Designing an antibody against a Silvanigrella DUF4440 protein

The binder, an antibody Fv, covers a patch of strands, loops and helix on a DUF4440 domain-containing protein from Silvanigrella. The patch mixes charged, polar and hydrophobic side chains. All structures and outcomes here come from computation, not experiment.

Target sequence: MTENLKLIEHIKGLEERLLQPFVRCSKKELETLLAEEFIEYASSGHIFNKLEIINALLEEVEVHYKLEKFNINKMSEEIILANYVAVKNDKFYSLRTSIWKYINDKWQIIFHQGTNCSR

Starting antibody: VH: EVQLVQSGAEVKKPGSSVKVSCKASGYTFTYYFSNWVRQAPGQGLEWMGEIDLDDGETFYAQKFQGRVTITADKSTSTAYMELSSLRSEDTAVYYCARRIEGDYSSNYFDYWGQGTTVTVSS VL: DIQMTQSPSSLSASVGDRVTITCRISENIRRALAWYQQKPGKAPKLLIYAASILEDGVPSRFSGSGSGTDFTLTISSLQPEDFATYYCQHRYRQPWTFGQGTKLEIK

Modelled complex:
Amino acid sequence: MTENLKLIEHIKGLEERLLQPFVRCSKKELETLLAEEFIEYASSGHIFNKLEIINALLEEVEVHYKLEKFNINKMSEEIILANYVAVKNDKFYSLRTSIWKYINDKWQIIFHQGTNCSR
Amino acid sequence: EVQLVQSGAEVKKPGSSVKVSCKASGYTFTYYFSNWVRQAPGQGLEWMGEIDLDDGETFYAQKFQGRVTITADKSTSTAYMELSSLRSEDTAVYYCARRIEGDYSSNYFDYWGQGTTVTVSS
Amino acid sequence: DIQMTQSPSSLSASVGDRVTITCRISENIRRALAWYQQKPGKAPKLLIYAASILEDGVPSRFSGSGSGTDFTLTISSLQPEDFATYYCQHRYRQPWTFGQGTKLEIK
């Protein structure tokens, strides 16, 4: 497996962890994945920082996400741009953009944006 | 600016039908649900149903199943609620409201129409 | 259907008072609850979503708390414009039912 394919699979794995119910309801898991400066422009039009996202996720009604058309762009050795389609509960499609940064020997997400779309 | 503008007040006879319109502006119509809520004089809010404006799928409260039909015209960004076989107890103010299917349990009625008074009398 | 019971159904209060309204739900809805304010002759206005998050433009004297089956709307210092009817609504699953309302009147 090429180094580029390993990086793609690694970042995709991190995005999938953020979408798993047990990670989404775990402050410890979220602290590992979210950078301190994390900001989200949510598909609802709301803006969330790290603390707000953790609080929102800890009590979220359980949802199922599937990733489609996952792609990365290596902006530098320490910055990855990820783009994909998320399908919530087999019905609701959105375009997703994430920026991952290599910080203190691990990848953490510093930015996420969702935009609702049609299938 | 987000706006939902409803059609004007109606006076109807028992047994007839009413169709209320709700014209949306200031946002992408098909990314939302159109919801319909009524309020009889001196009473609380009663959810009637909704339509997914992307695919046209409808969901109705059991009380109104068979009498309510919710539709939409994407080309005019307008949703419609039709209530048939009207009775005096259907006298109410009828509201449309938008709902987004958002992340983090953010599925709320953030904008409402001004309301349409429907009076059913003989 | 998910049943929602507001308490009290009405109350009288004075400007400057701290007011608390509760909503009890028949099953665990996590944080899928909204609060609306309605003045006579007007459409409802969203105040709070996801149990505790203020909608943009809502004064900070409003706050929401709770999760699961018991939720509270608090107005920390009542203003003249706050006299209205307040409704909770769950967003857990259809039908999207409302509480019966709490009418807040001037004392």

Numbering is sequential along each chain. Each candidate is built from and compared with the reference, the best design so far.

Problem: Light-chain Ala32 grazes target Val61. How does Ala32→Thr affect binding?

Solution: Negligibly, the prediction suggests, so the reference stays. Threonine also only brushes Val61, apparently too peripheral to matter.

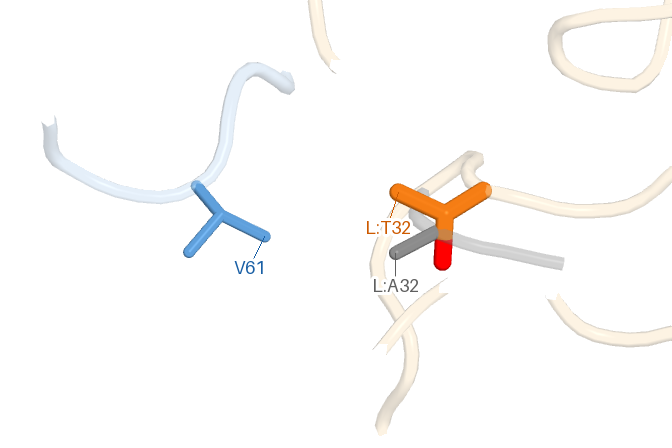
Light-chain Ala32→Thr near target Val61, with the old side chain gray, the new one orange and target residues blue. Only one of the repeated predictions is pictured each time, with dashes for its possible hydrogen bonds; some don't hold up in repeat predictions, and the text doesn't count them.

Problem: Heavy-chain Phe33 rests on target Phe92, and light-chain Tyr92 on target Val61. Do Phe33→Tyr and Tyr92→Phe destabilize the association?

Solution: Yes, predicted stability falls sharply, and the reference stays. No reliable complex emerges, so neither the added hydroxyl nor the removed one can be singled out.

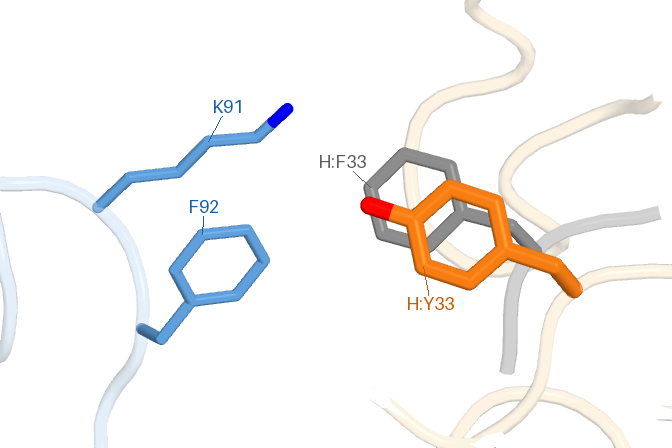
Heavy-chain Phe33→Tyr with target Lys91 and Phe92.

Problem: Heavy-chain Asp103 lies near target Glu40, hydrogen-bonds to Ser43 and Tyr65, and salt-bridges Arg96; heavy-chain Ser106 skims target Ser44. Should Asp103→Glu with Ser106→Tyr leave binding intact?

Solution: No, expect a change for the worse; both are dropped. The glutamate keeps Ser43 and Arg96 but loses Tyr65, while the tyrosine meets target Phe48 and Ala56. Heavy-chain Ser105 loses its hydrogen bond to target Val61, so the larger side chains may displace this loop, CDR-H3.

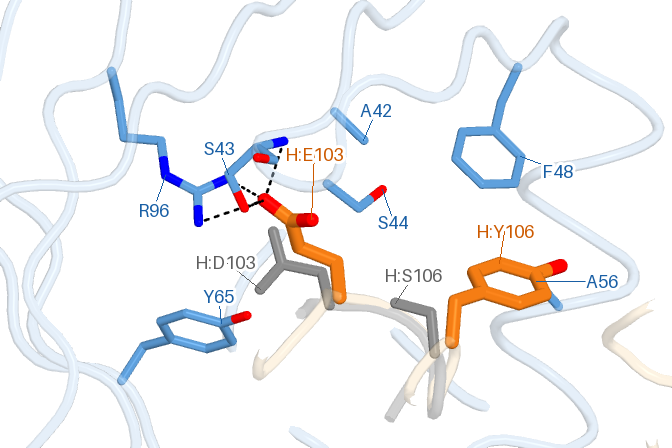
Heavy-chain Asp103→Glu and Ser106→Tyr with target Ser43, Ser44, Phe48, Ala56, Tyr65 and Arg96.

Problem: Light-chain Trp96 has no lasting target contact. Does Trp96→Phe improve on the reference?

Solution: No, predicted binding is on a par, and the reference stays. Phenylalanine likewise stays clear, and new packing between light-chain Ile53 and target Phe48 brings no evident gain.

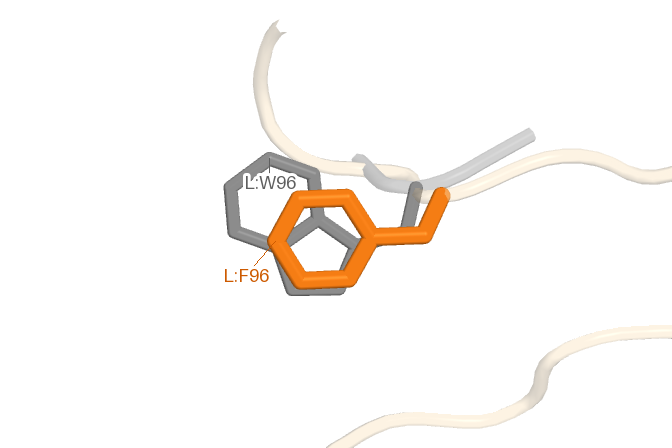
Light-chain Trp96→Phe, with no target residue close enough to draw.

Problem: Heavy-chain Tyr104 lies against target Glu40, Phe48, Ile53, Ala56 and Leu57, hydrogen-bonding to Glu40 and, through a backbone contact, Glu60. Should Tyr104→Trp be avoided?

Solution: Yes, predicted binding drops steeply, and tyrosine stays. The complex cannot be modelled with confidence. Tryptophan is probably too bulky for this pocket, and it lacks tyrosine's hydroxyl.

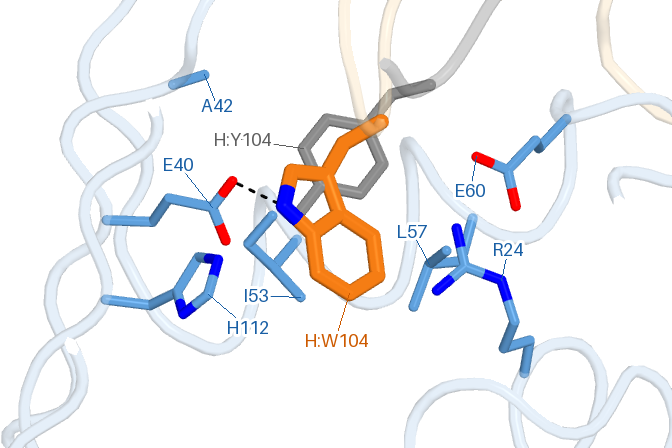
Heavy-chain Tyr104→Trp with target Glu40, Ile53, Leu57 and Glu60.

Problem: Heavy-chain Tyr31 sits on target Asn116 and Cys117, and heavy-chain Asp52 salt-bridges target Lys91. What is the impact of Tyr31→Leu with Asp52→Tyr?

Solution: Positive, by prediction, and this candidate becomes the reference. The leucine preserves the packing, the new tyrosine covers Lys91 and target Phe92, and heavy-chain Tyr108 reaches target His46. Heavy-chain Asp55 and Glu57 already pair with Lys91, so a ring may offer more than another acid, though neither mutation is tested alone.

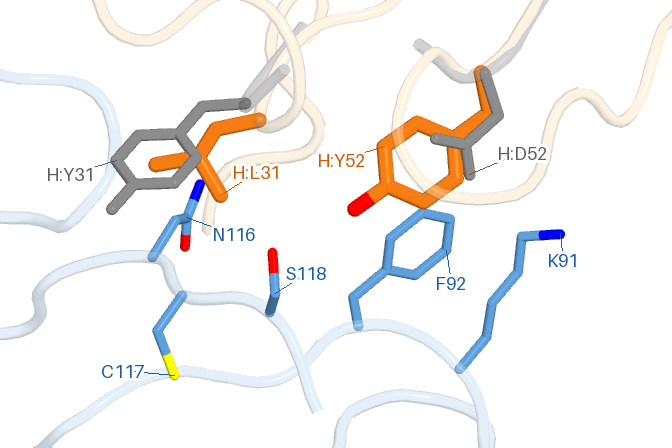
Heavy-chain Tyr31→Leu and Asp52→Tyr with target Lys91, Phe92, Asn116 and Cys117.

Problem: Heavy-chain Asp103 still engages target Ser43, Tyr65 and Arg96, close to Glu40. Does Asp103→Ser make the association less stable?

Solution: Yes, modelled stability declines, so aspartate stays. Serine hardly reaches the three partners, and the bond from heavy-chain Ser105 to target Val61 disappears. The salt bridge and hydrogen bonds seem to outweigh any repulsion from Glu40.

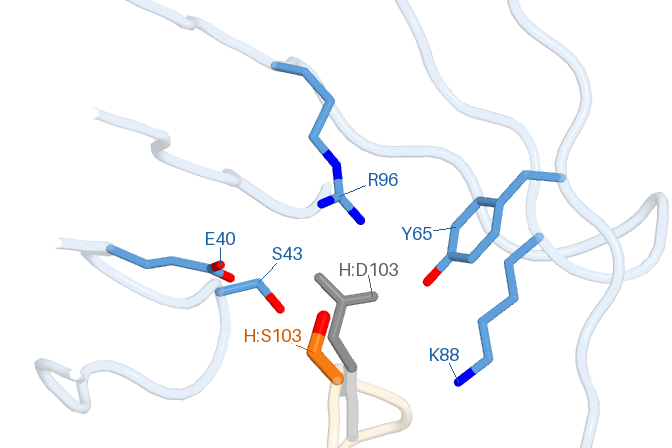
Heavy-chain Asp103→Ser with target Glu40, Ser43, Tyr65 and Arg96.

Problem: Heavy-chain Leu31 contacts target Asn116 and Cys117, and light-chain Tyr49 leans on target His46. Will Leu31→Asp with Tyr49→Lys preserve binding or change it?

Solution: It changes for the worse in the prediction, and the reference holds. The aspartate loses steady contact, the lysine scarcely meets His46, and heavy-chain Tyr108 leaves it too. Charged side chains plausibly replace this packing poorly.

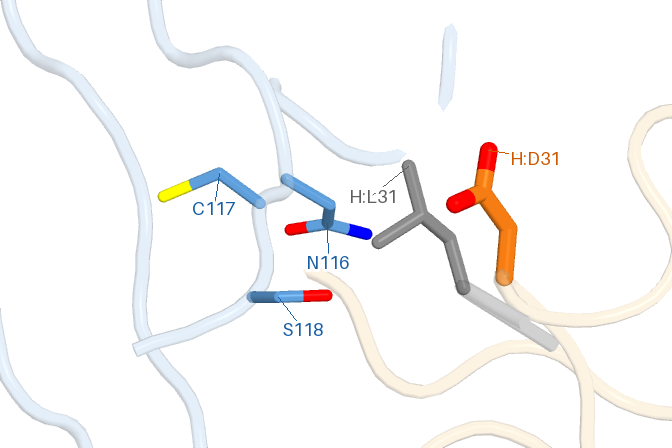
Heavy-chain Leu31→Asp with target Asn116, Cys117 and Ser118.

Problem: Heavy-chain Asp103 holds its polar network, while light-chain Arg31 and Tyr92 touch target Glu59 and Val61, respectively. Do Asp103→Leu, Arg31→Asn and Tyr92→Leu improve on the reference?

Solution: No, predicted binding declines greatly, and all are discarded. Heavy-chain Leu103 merely packs against target Tyr65 and Arg96, and its loop loses hydrogen bonds to target Glu60 and Val61. The asparagine bonds to the target backbone at Asn55 and Glu59, and light-chain Leu92 retains Val61. Given the serine result, losing the aspartate probably contributes.

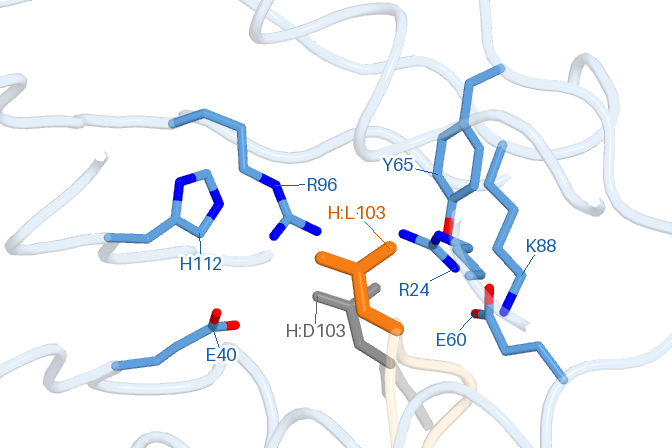
Heavy-chain Asp103→Leu with target Glu40, Tyr65, Lys88 and Arg96.

Problem: Heavy-chain Gly102 hydrogen-bonds through its backbone to target Lys88, and heavy-chain Ser106 skims target Ser44. Should Gly102→Tyr with Ser106→Glu be avoided?

Solution: No, the pair boosts predicted binding and joins the reference. The tyrosine keeps the backbone bond and covers target Ser43 and Ser44, while the glutamate hydrogen-bonds to Ser44 and target His46. Heavy-chain Ile100 and Glu101 also reach target Asn116. Together these gains appear to outweigh losses such as the bond from heavy-chain Asp103 to Ser43.

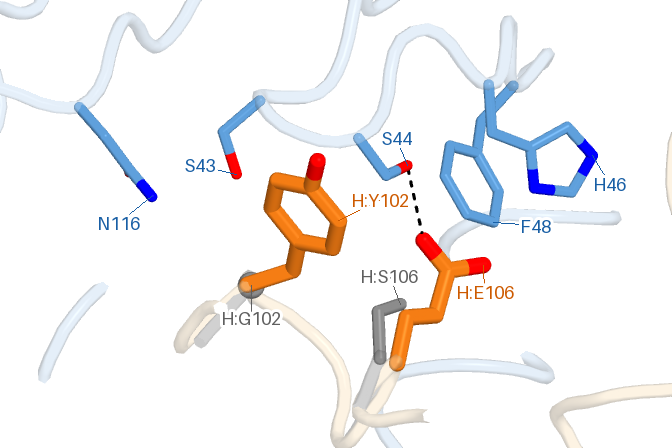
Heavy-chain Gly102→Tyr and Ser106→Glu with target Ser43, Ser44 and His46.

Problem: Heavy-chain Leu31 touches target Asn116 and Cys117, and heavy-chain Ile100 also touches Asn116. How do Leu31→His and Ile100→Asp affect binding?

Solution: Very negatively, by prediction, so the reference stays. The histidine keeps the packing and bonds to Asn116's backbone, and the aspartate bonds to target Ser43. However, the antibody shifts: heavy-chain Tyr102 leaves target Ser44 for Glu40, Ala42 and Arg96, and heavy-chain Glu101 loses contacts. The new hydrogen bonds may come at the cost of overall fit.

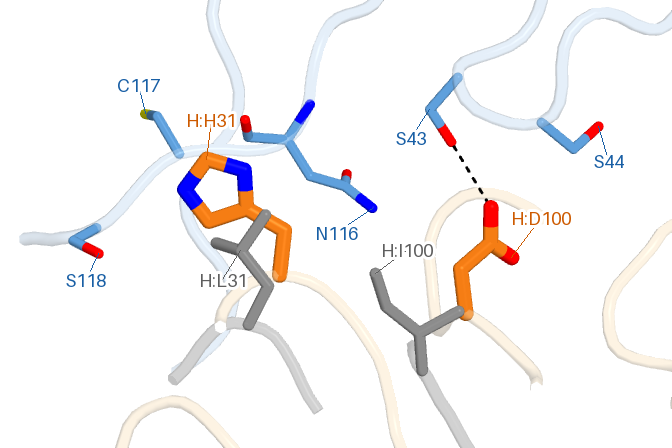
Heavy-chain Leu31→His and Ile100→Asp with target Ser43, Asn116 and Cys117.

Problem: Heavy-chain Ile100 contacts target Asn116; heavy-chain Leu53 and light-chain Gln94 have no steady partners. Do Leu53→Ala, Ile100→Pro and Gln94→Gly destabilize the association?

Solution: No, predicted stability rises, and all three enter the reference. None of the new residues steadily touches the target. Heavy-chain Asp103 gains a salt bridge to target Lys88, although heavy-chain Tyr102 loses its bond there. Proline might stiffen CDR-H3 usefully, but the contacts leave the cause open.

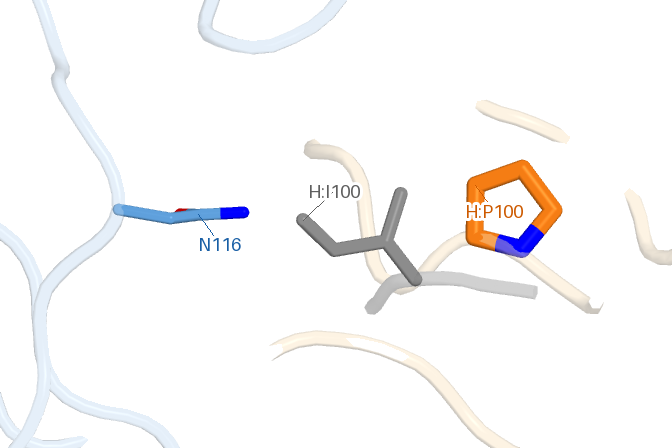
Heavy-chain Ile100→Pro near target Asn116.

Problem: Heavy-chain Asn107 makes no consistent target contact. Should Asn107→Tyr leave binding intact or change it?

Solution: Expect a change for the better; this candidate becomes the reference. The tyrosine only grazes target Ser44, but heavy-chain Tyr102 regains its bond to target Lys88 and heavy-chain Asp54 packs against target Ser118. Light-chain Arg30 meanwhile releases target Glu59 and Glu60. The benefit is probably indirect, perhaps through support of the loop.

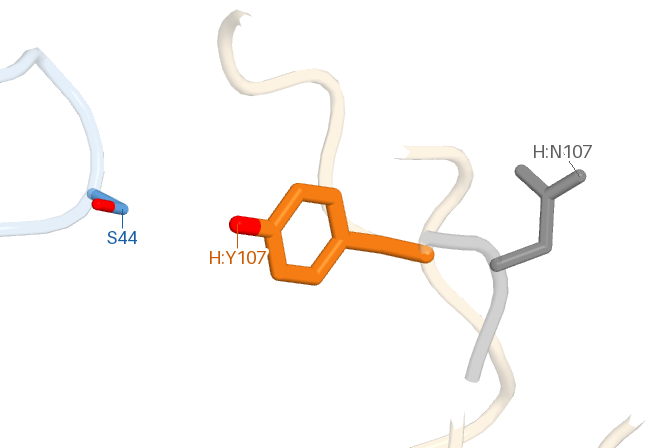
Heavy-chain Asn107→Tyr near target Ser44.

Problem: Heavy-chain Asp55 salt-bridges target Lys91 and Arg119; heavy-chain Glu101 salt-bridges target Lys88 and contacts Phe92 and Asn116. Do Asp55→Trp and Glu101→Ser improve on the reference?

Solution: No, predicted binding is much weaker, and both acids stay. The tryptophan lies against Lys91 and Arg119 and bonds to Lys91's backbone, while the serine falls short of its partners. Packing seems a poor exchange for the lost charge pairs.

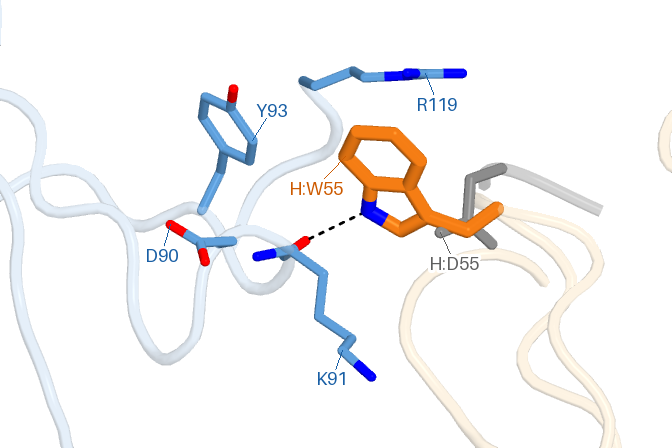
Heavy-chain Asp55→Trp with target Lys91 and Arg119.

Problem: Heavy-chain Asp55 pairs with target Lys91 and Arg119. Should Asp55→Lys be avoided?

Solution: Yes, predicted binding plunges, and the reference holds. The lysine finds no steady partner, and heavy-chain Tyr52 and Asp54 lose packing against target Lys91 and Ser118, respectively. Attraction has probably turned into repulsion.

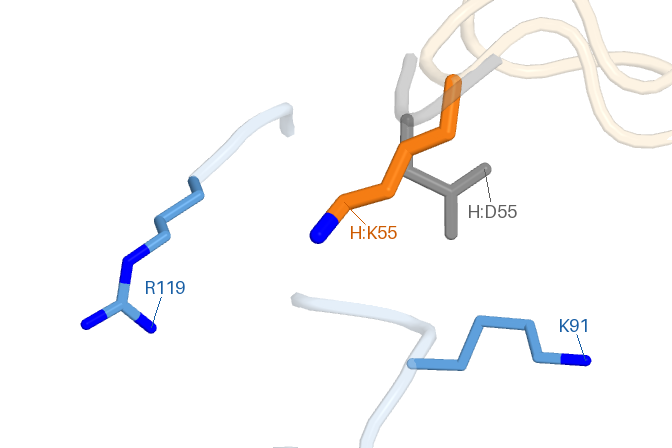
Heavy-chain Asp55→Lys with target Lys91 and Arg119.

Problem: Heavy-chain Asp54 packs against target Ser118 and both salt-bridges Arg119 and bonds to its backbone. What is the impact of Asp54→Asn?

Solution: Negative, by prediction, so aspartate stays. Asparagine bonds to Ser118's backbone but loses Arg119. Since the two side chains are similar in shape, the missing charge is the likely cause.

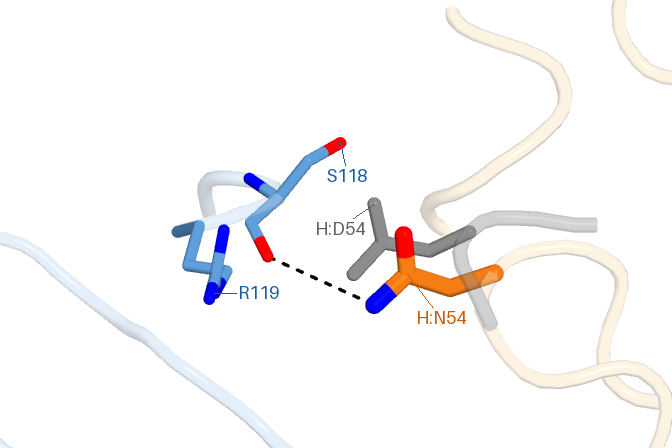
Heavy-chain Asp54→Asn with target Ser118 and Arg119.

The best design is the Asn107→Tyr candidate, which also carries heavy-chain Tyr31→Leu, Asp52→Tyr, Leu53→Ala, Ile100→Pro, Gly102→Tyr and Ser106→Glu, plus light-chain Gln94→Gly. Its interface is modelled confidently, and its predicted binding is far better than the starting antibody's.

Final antibody: VH: EVQLVQSGAEVKKPGSSVKVSCKASGYTFTLYFSNWVRQAPGQGLEWMGEIYADDGETFYAQKFQGRVTITADKSTSTAYMELSSLRSEDTAVYYCARRPEYDYSEYYFDYWGQGTTVTVSS VL: DIQMTQSPSSLSASVGDRVTITCRISENIRRALAWYQQKPGKAPKLLIYAASILEDGVPSRFSGSGSGTDFTLTISSLQPEDFATYYCQHRYRGPWTFGQGTKLEIK

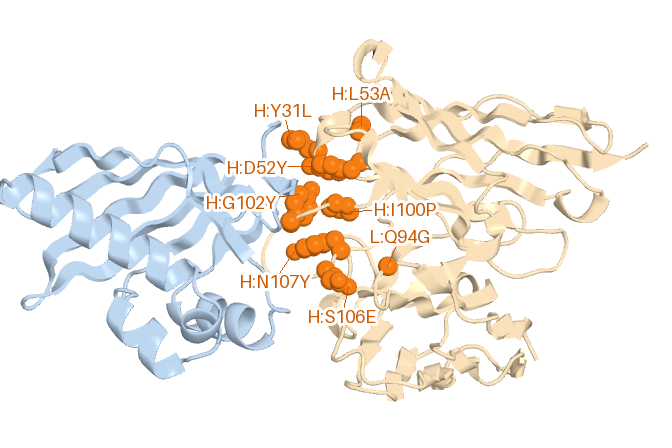
The whole final complex, with the target pale blue, the binder pale orange and side chains that differ from the start as orange spheres.

For this target, the predictions favor an interface carried by the heavy chain, with acids facing the target's basic residues. Heavy-chain Asp54, Asp55 and Glu57 serve target Lys91 and Arg119, while heavy-chain Glu101 and Asp103 serve target Lys88 and, for Asp103, Arg96.

They also favor well-fitted packing: heavy-chain Tyr104 in the pocket around target Phe48, Ile53 and Leu57, heavy-chain Phe33 and Tyr52 on target Phe92, heavy-chain Tyr102 over target Ser43 and Ser44, and heavy-chain Leu31 on target Asn116 and Cys117. Heavy-chain Tyr107 helps with little direct contact, and Pro100 and Glu106 in that chain belong to favorable combinations.

The predictions argue against removing the charge at heavy-chain positions 54 or 103, reversing it at 55, or enlarging 104 to tryptophan. Polar replacements at heavy-chain 31 fare poorly too, though they are tested only alongside other mutations.